An antibody Fv against a helical face of HcpA

This site on beta-lactamase HcpA from Morganellaceae asks a binder to cover aromatic and aliphatic side chains spread across neighbouring helices, while accommodating the glutamates, glutamine and arginine beside them. The structures and binding outcomes described here were all computed by a predictive model, and none was measured.

Target sequence: MYYDGKGVKQDYHQAFQWFTKAADKGDATAQGLLGFMYDNGEGVRQNKPLAKKWFGKSCDNGEQAGCTMYKRLNESGY

Starting Fv: VH: QVQLVQSGAEVKKPGASVKVSCKAFGYTFTTYFIHWVRQAPGQGLEWVGWIHPGVGLTNYAQKFQGRVTMTRDTSISTAYMELSRLRSDDTAVYYCARSPSLDPILDIWGQGTMVTVSS VL: DIQMTQSPSSVSASVGDRVTIACRASESISSYLNWYQQRPGKAPQLLIYAASKLQSGVPSRFSGSGSGTDFTLTINSLQPEDFATYYCQQSFDYPATFGGGTKLEIK

Folding the sequences together gives this model.
């Protein structure tokens, strides 16, 4: 179990690692979630260029939300 | 089988907060997004935001940013929406609904929770 | 935000009729358009997603069409349980937005 509702920071990092592995294998939803995490700096240090890259991958793999967020970040200069 | 069951109706005064619960049954709670959508009496539907229970990540409509907090407790498969600094135009039925992906396709809905804000 | 406009706001029809409901987006949303049915006093239920894909368990008398900005929900051979309010909703961009609804009433 890589994620846990008990709110401990260690369990959150395990869920992040799991989503990262899924994203690396092309899971569009996981890619989009990583995009949001880097865009907002939630669970990771904020990194807008990296967020844009993950959103772009999510878009390419079929998540429309990834396409929209990619476009927004691109138009904002990232 | 697959269902979302919400907490009961609430009556609140302006300035108060309300916390609505949404318990999931019949599926893996942590893999679907939970959205919150409200409907004022006699009005249409308004999207409030989503939470991903597996990660705890949230995304709120700008209108509610700063007044809404979405949380979950994965040990009891329950999502929560808390709306603060209530005013009369927050009177609505609040629905939770799930989506399989980031695209908001809301395939299963809770029964709704009436929140009435009156002085 | 993407505005969704539904027409008509209400329609009266008889059992067995064919009814069409229109939904227009303020900008192109490709095929990212969903339809919901809401019976009085009940939560909405998903009927159609991605403009034309029928949700599991939904009768085949429901169909959806369109892309870009103009979309249609069609109900063939209207049944008594179909008298409800219908909402379109775009899933293209955040915030997700809904049409104002179309109330389908018995004639």

Numbering is sequential along each chain. At the start, heavy-chain F33, W50, H52, V55, L57 and L102 covered the target's apolar patch around F19, L33, F36 and M37. Heavy-chain D103 sat near target E63, and light-chain D93 paired with target R72.

Step 1 combined heavy-chain F33→Y with light-chain Y94→R and was predicted to destabilize the complex severely. Heavy-chain F33 had rested on target T29 and L33, while light-chain Y94 lay against target F36 and hydrogen bonded through its backbone to target R72. The variant could not be placed reliably, but an added hydroxyl by the apolar patch and a positive charge near R72 were both plausible liabilities.

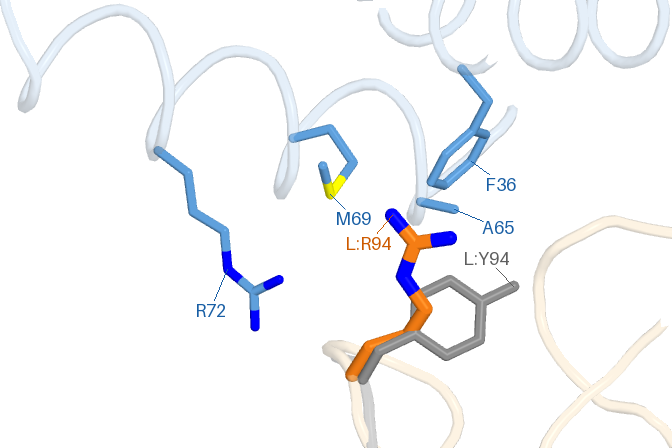
Light-chain Y94→R is laid onto the earlier pose near target F36 and R72, with the old side chain gray, the new one orange and target residues blue. The close-ups each come from a single predicted structure, whose polar contacts are dashed; some don't hold up in repeat predictions, and the text doesn't count them.

Step 2, heavy-chain L57→I and S101→T, was predicted to strengthen binding and became the running best. The leucine had contacted target F36, M37 and E42, whereas the isoleucine met target L33 and M37. Serine and threonine alike only grazed target T29 and E63, and heavy-chain V55 lost its contact with target Y12. Branching closer to the backbone may have suited position 57, though the substitutions were not tested separately.

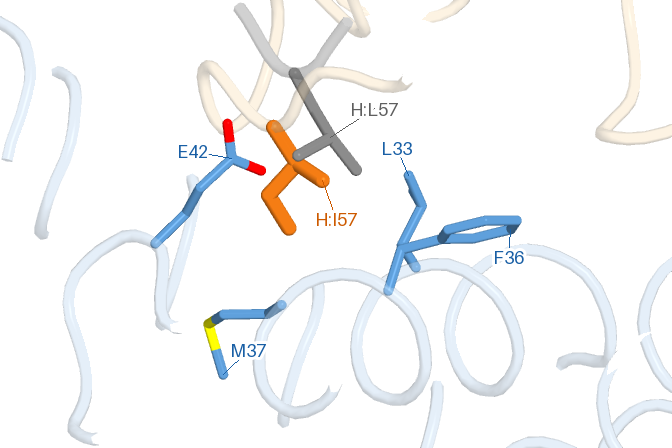
Heavy-chain L57→I is shown with target L33, F36, M37 and E42.

In step 3, heavy-chain F33→S and light-chain D93→S were predicted to weaken binding greatly. No dependable model of the complex emerged. Serine could hardly replace the ring against target T29 and L33, and it lacks the charge for the aspartate's salt bridge to target R72, so either loss could have mattered.

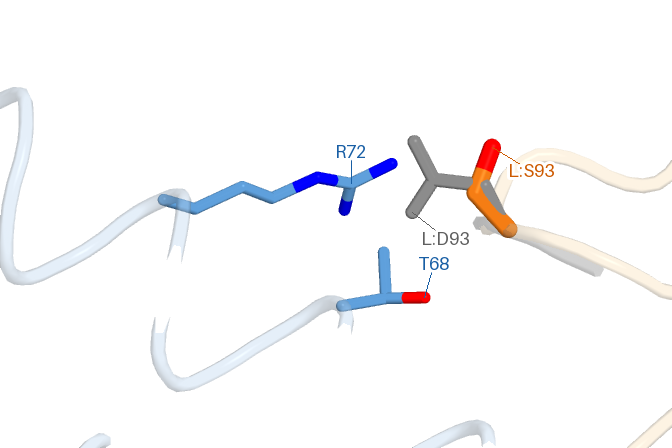
Light-chain D93→S is shown beside target T68 and R72.

Step 4 paired heavy-chain F33→V with V55→M and was predicted to be strongly deleterious. Heavy-chain V55 had nestled among target A15, F19 and L33. The new contacts were uncertain, but methionine may have been too long for that niche, and valine too short to stand in for the phenylalanine.

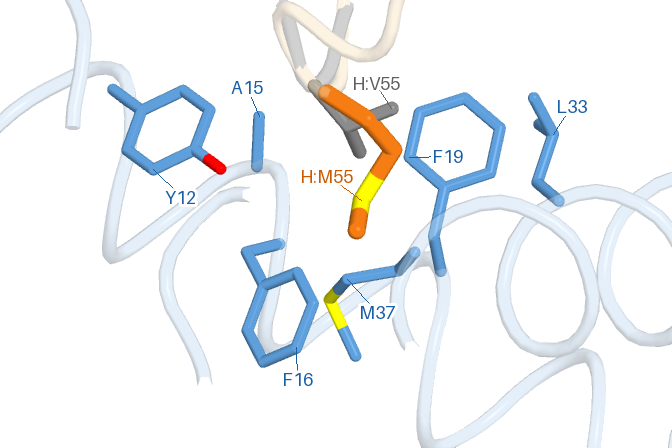
Heavy-chain V55→M is overlaid on the earlier pose among target A15, F19, L33 and M37.

Heavy-chain V55→R and I57→L, in step 5, were predicted to destabilize the complex sharply, leaving its geometry unresolved. Leucine at 57 had been compatible with the starting interface, so suspicion fell more on the arginine, which would bring a long, charged side chain to the apolar surface around target F19 and L33.

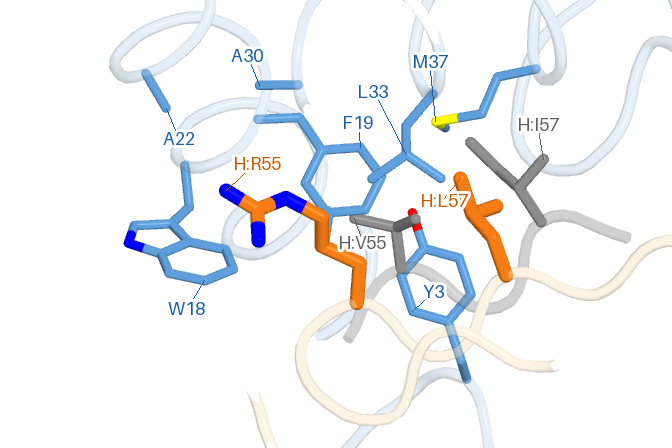
Heavy-chain V55→R and I57→L appear with target W18, F19, L33 and M37.

Step 6 introduced heavy-chain F33→Y and V55→I, and the pair was predicted to weaken binding greatly. Both original residues had touched target L33, and the additions were only a hydroxyl and a methylene. That suggested little spare room around L33, although there was no trustworthy structure in which to check it.

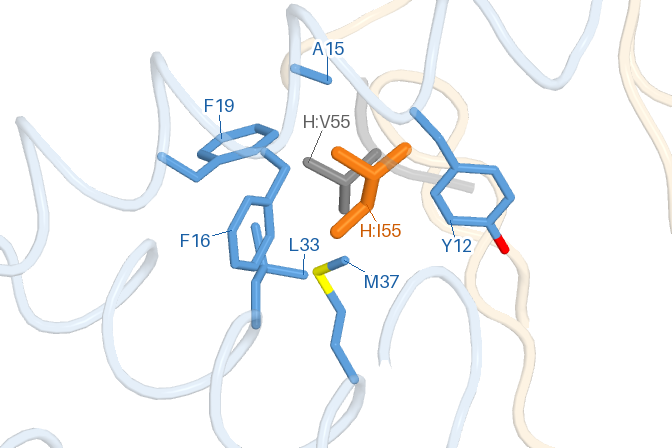
Heavy-chain V55→I is shown among target Y12, A15, F19 and L33.

In step 7, heavy-chain I57→L with D103→N was predicted to be highly deleterious. Leucine exchanged the contacts with target L33 and M37 for F36 and E42, and heavy-chain T58 lost its hydrogen bond to target E42. The asparagine removed a negative charge near target E63 and hydrogen bonded to the backbone of target Q64 and A65. Since that looked benign, the rearrangement around position 57 seemed the likelier cost.

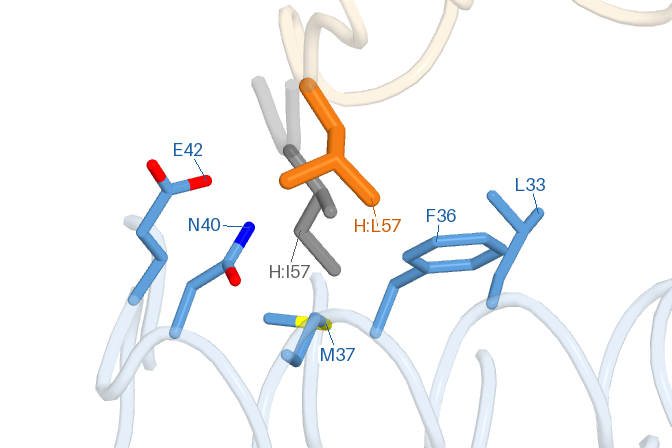
Heavy-chain I57→L is drawn with target L33, F36, M37 and E42.

Step 8 combined heavy-chain H52→F with D103→N and was predicted to weaken binding. Histidine had touched both target F19 and L33, but phenylalanine kept only L33. The asparagine retained the hydrogen bond to the backbone of target A65 and added one from its own backbone to target E63, while losing the packing against target Q64. Either lost contact could have contributed.

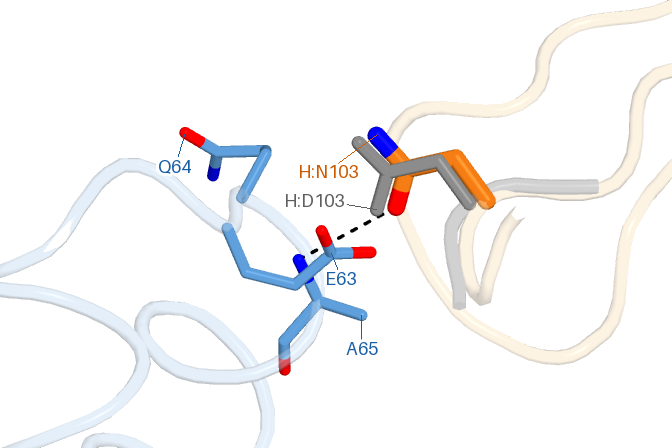
Heavy-chain D103→N is shown beside target E63, Q64 and A65.

Step 9, heavy-chain I57→R with light-chain D93→Y, was predicted to destabilize the complex severely. The model settled on no clear arrangement. Arginine would put a charge where isoleucine had covered target L33 and M37, and tyrosine would forfeit the salt bridge to target R72, so both substitutions probably mismatched their surroundings.

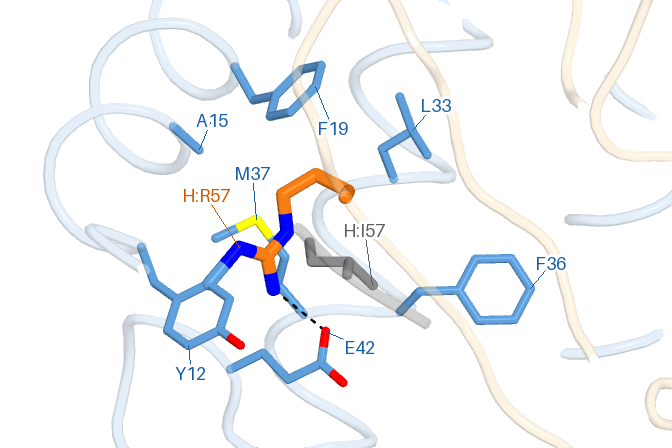
Heavy-chain I57→R appears with target L33, F36, M37 and E42.

Heavy-chain F33→L and V55→I came together in step 10 and were predicted to be strongly deleterious. Both kept their positions hydrophobic, yet the binding mode became uncertain. The surface formed by target A15, F19, T29 and L33 apparently selected for shape as well as hydrophobicity, at one position or both.

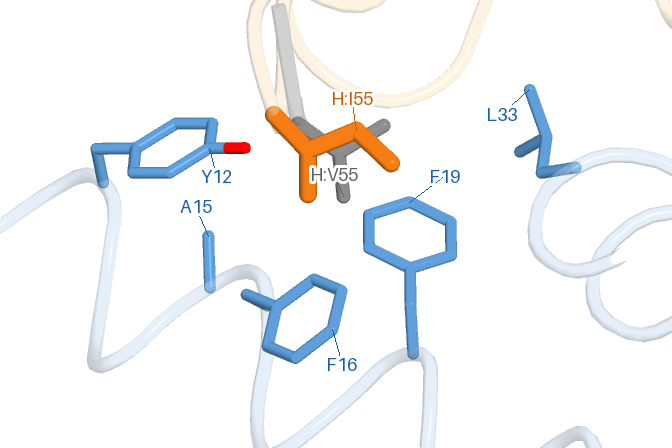
Heavy-chain V55→I is superimposed on the earlier pose near target A15, F19 and L33.

In step 11, heavy-chain P100→V and D103→N were predicted to stabilize the complex, and both entered the running best. Neither proline nor valine made a persistent target contact. The asparagine gave up the aspartate's contacts with target Q64 and A65 and only brushed E63, while heavy-chain I57 gained contact with target E42. Relief of charge repulsion and a less constrained loop may have worked together. D103→N had also appeared in two unfavorable pairs, so it could not be credited alone.

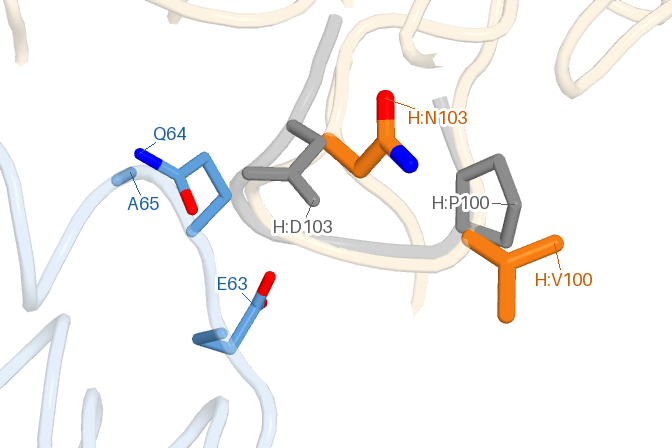
Heavy-chain P100→V and D103→N are shown with target E63, Q64 and A65.

Step 12 brought heavy-chain T101→S and light-chain S52→N, which were predicted to be beneficial and were carried forward. The restored serine skimmed target T29 and E63 as threonine had, and light-chain position 52 had no lasting contact before or after. Elsewhere, heavy-chain V55 picked up target L33 and heavy-chain I57 released target E42. The contacts at the substituted positions did not explain the gain.

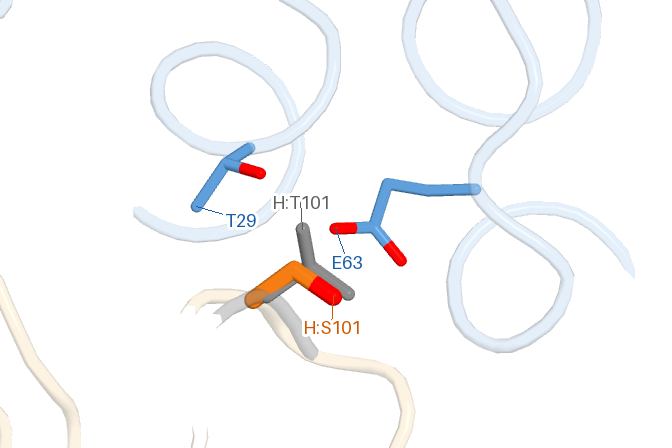
Heavy-chain T101→S is drawn beside target T29 and E63.

Step 13, heavy-chain F33→Y and G54→M, was predicted to weaken binding greatly. The glycine had lain just within reach of target A15 and F19, and the variant had no reliable placement. Methionine may have crowded that surface or distorted the loop, while tyrosine again added a hydroxyl to the ring that had met target T29 and L33.

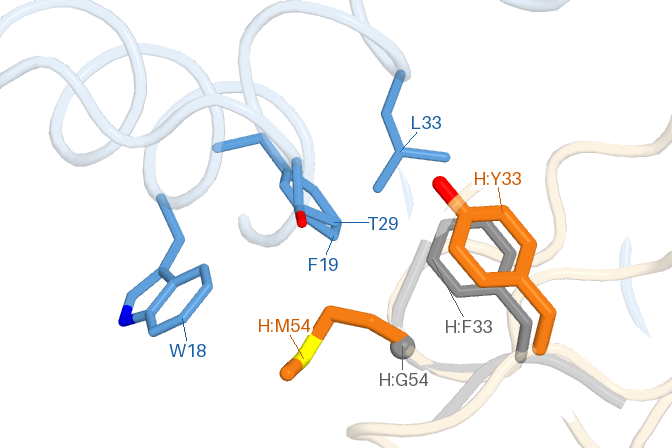
Heavy-chain F33→Y and G54→M appear with target W18, F19, T29 and L33.

In step 14, heavy-chain S101→V with light-chain D93→S was predicted to destabilize the complex sharply. The aspartate had both leaned on and hydrogen bonded to target T68, besides pairing with target R72. The new contacts could not be assigned, but losing that charge was a plausible cause. A penalty from valine near target E63 also remained possible.

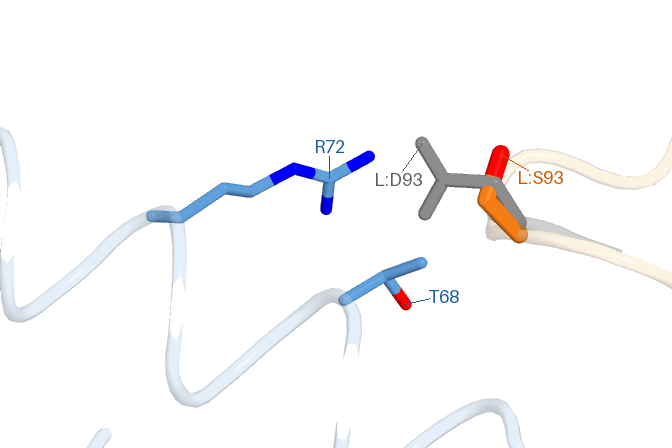
Light-chain D93→S is laid onto the earlier pose beside target T68 and R72.

Heavy-chain H52→F and L102→Y, in step 15, were predicted to be highly deleterious. The leucine had fitted against target G32, F36 and E63, with a hydrogen bond from its backbone to E63. No convincing complex was obtained. Tyrosine may have been too bulky for the space over that glycine, adding to any cost of replacing the histidine beside target F19.

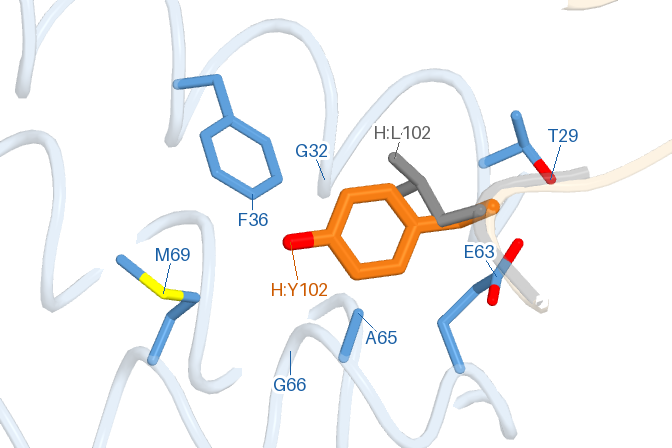
Heavy-chain L102→Y is overlaid on the earlier pose near target G32, F36 and E63.

Step 16 combined heavy-chain F33→L with light-chain Y32→N and was predicted to weaken binding greatly. Leucine did not maintain the contacts with target T29 and L33, and asparagine scarcely reached target Q64, where tyrosine had packed. Heavy-chain V55 also lost target L33, and light-chain D93 its hydrogen bond to target T68. New contacts, including heavy-chain L102 with target L33 and light-chain Y94 with target F36, apparently could not make up for the missing rings.

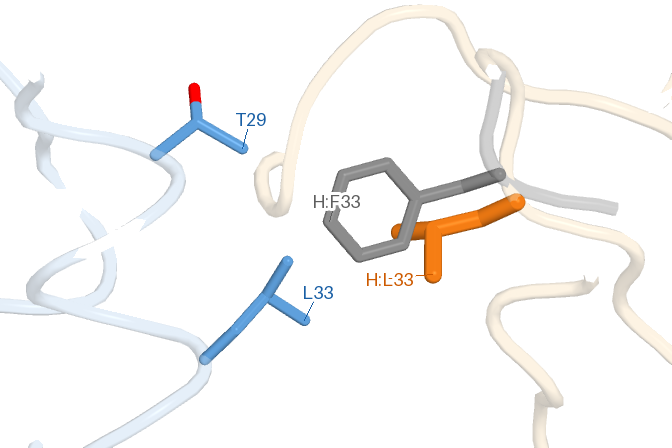
Heavy-chain F33→L is shown with target T29 and L33.

The best design overall came from step 12 and was predicted to bind far more strongly than the start. It carried heavy-chain L57→I, P100→V and D103→N, together with light-chain S52→N.

Final Fv: VH: QVQLVQSGAEVKKPGASVKVSCKAFGYTFTTYFIHWVRQAPGQGLEWVGWIHPGVGITNYAQKFQGRVTMTRDTSISTAYMELSRLRSDDTAVYYCARSVSLNPILDIWGQGTMVTVSS VL: DIQMTQSPSSVSASVGDRVTIACRASESISSYLNWYQQRPGKAPQLLIYAANKLQSGVPSRFSGSGSGTDFTLTINSLQPEDFATYYCQQSFDYPATFGGGTKLEIK

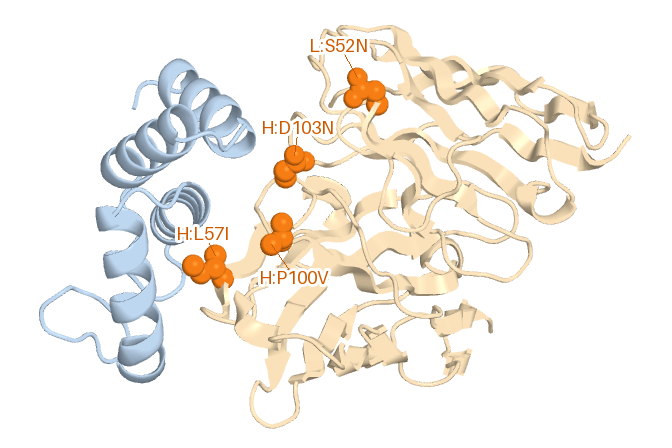
The whole final complex is shown with the target pale blue, the binder pale orange and the side chains that differ from the start as orange spheres.

For this target, the predictions favored a closely fitted, largely apolar heavy-chain surface centred on target L33. That meant phenylalanine at heavy-chain 33, histidine at 52, a compact valine at 55 and isoleucine at 57, with leucine at 102 over target G32 and F36. Heavy-chain W50 and N59 also covered target F36, and heavy-chain T58 hydrogen bonded to target N40 and E42, though these three were never varied.

At the polar edge, they favored aspartate at light-chain 93 for target T68 and R72, with aromatic light-chain Y32, F92 and Y94 along target Q64, A65 and T68. Near target E63, they preferred a neutral asparagine at heavy-chain 103 when valine occupied 100. They argued against replacing heavy-chain F33, enlarging heavy-chain 54, 55 or 102, putting arginine against the apolar patch, or giving up the salt bridge. Because every step changed two residues, each of these preferences remains an inference from paired substitutions.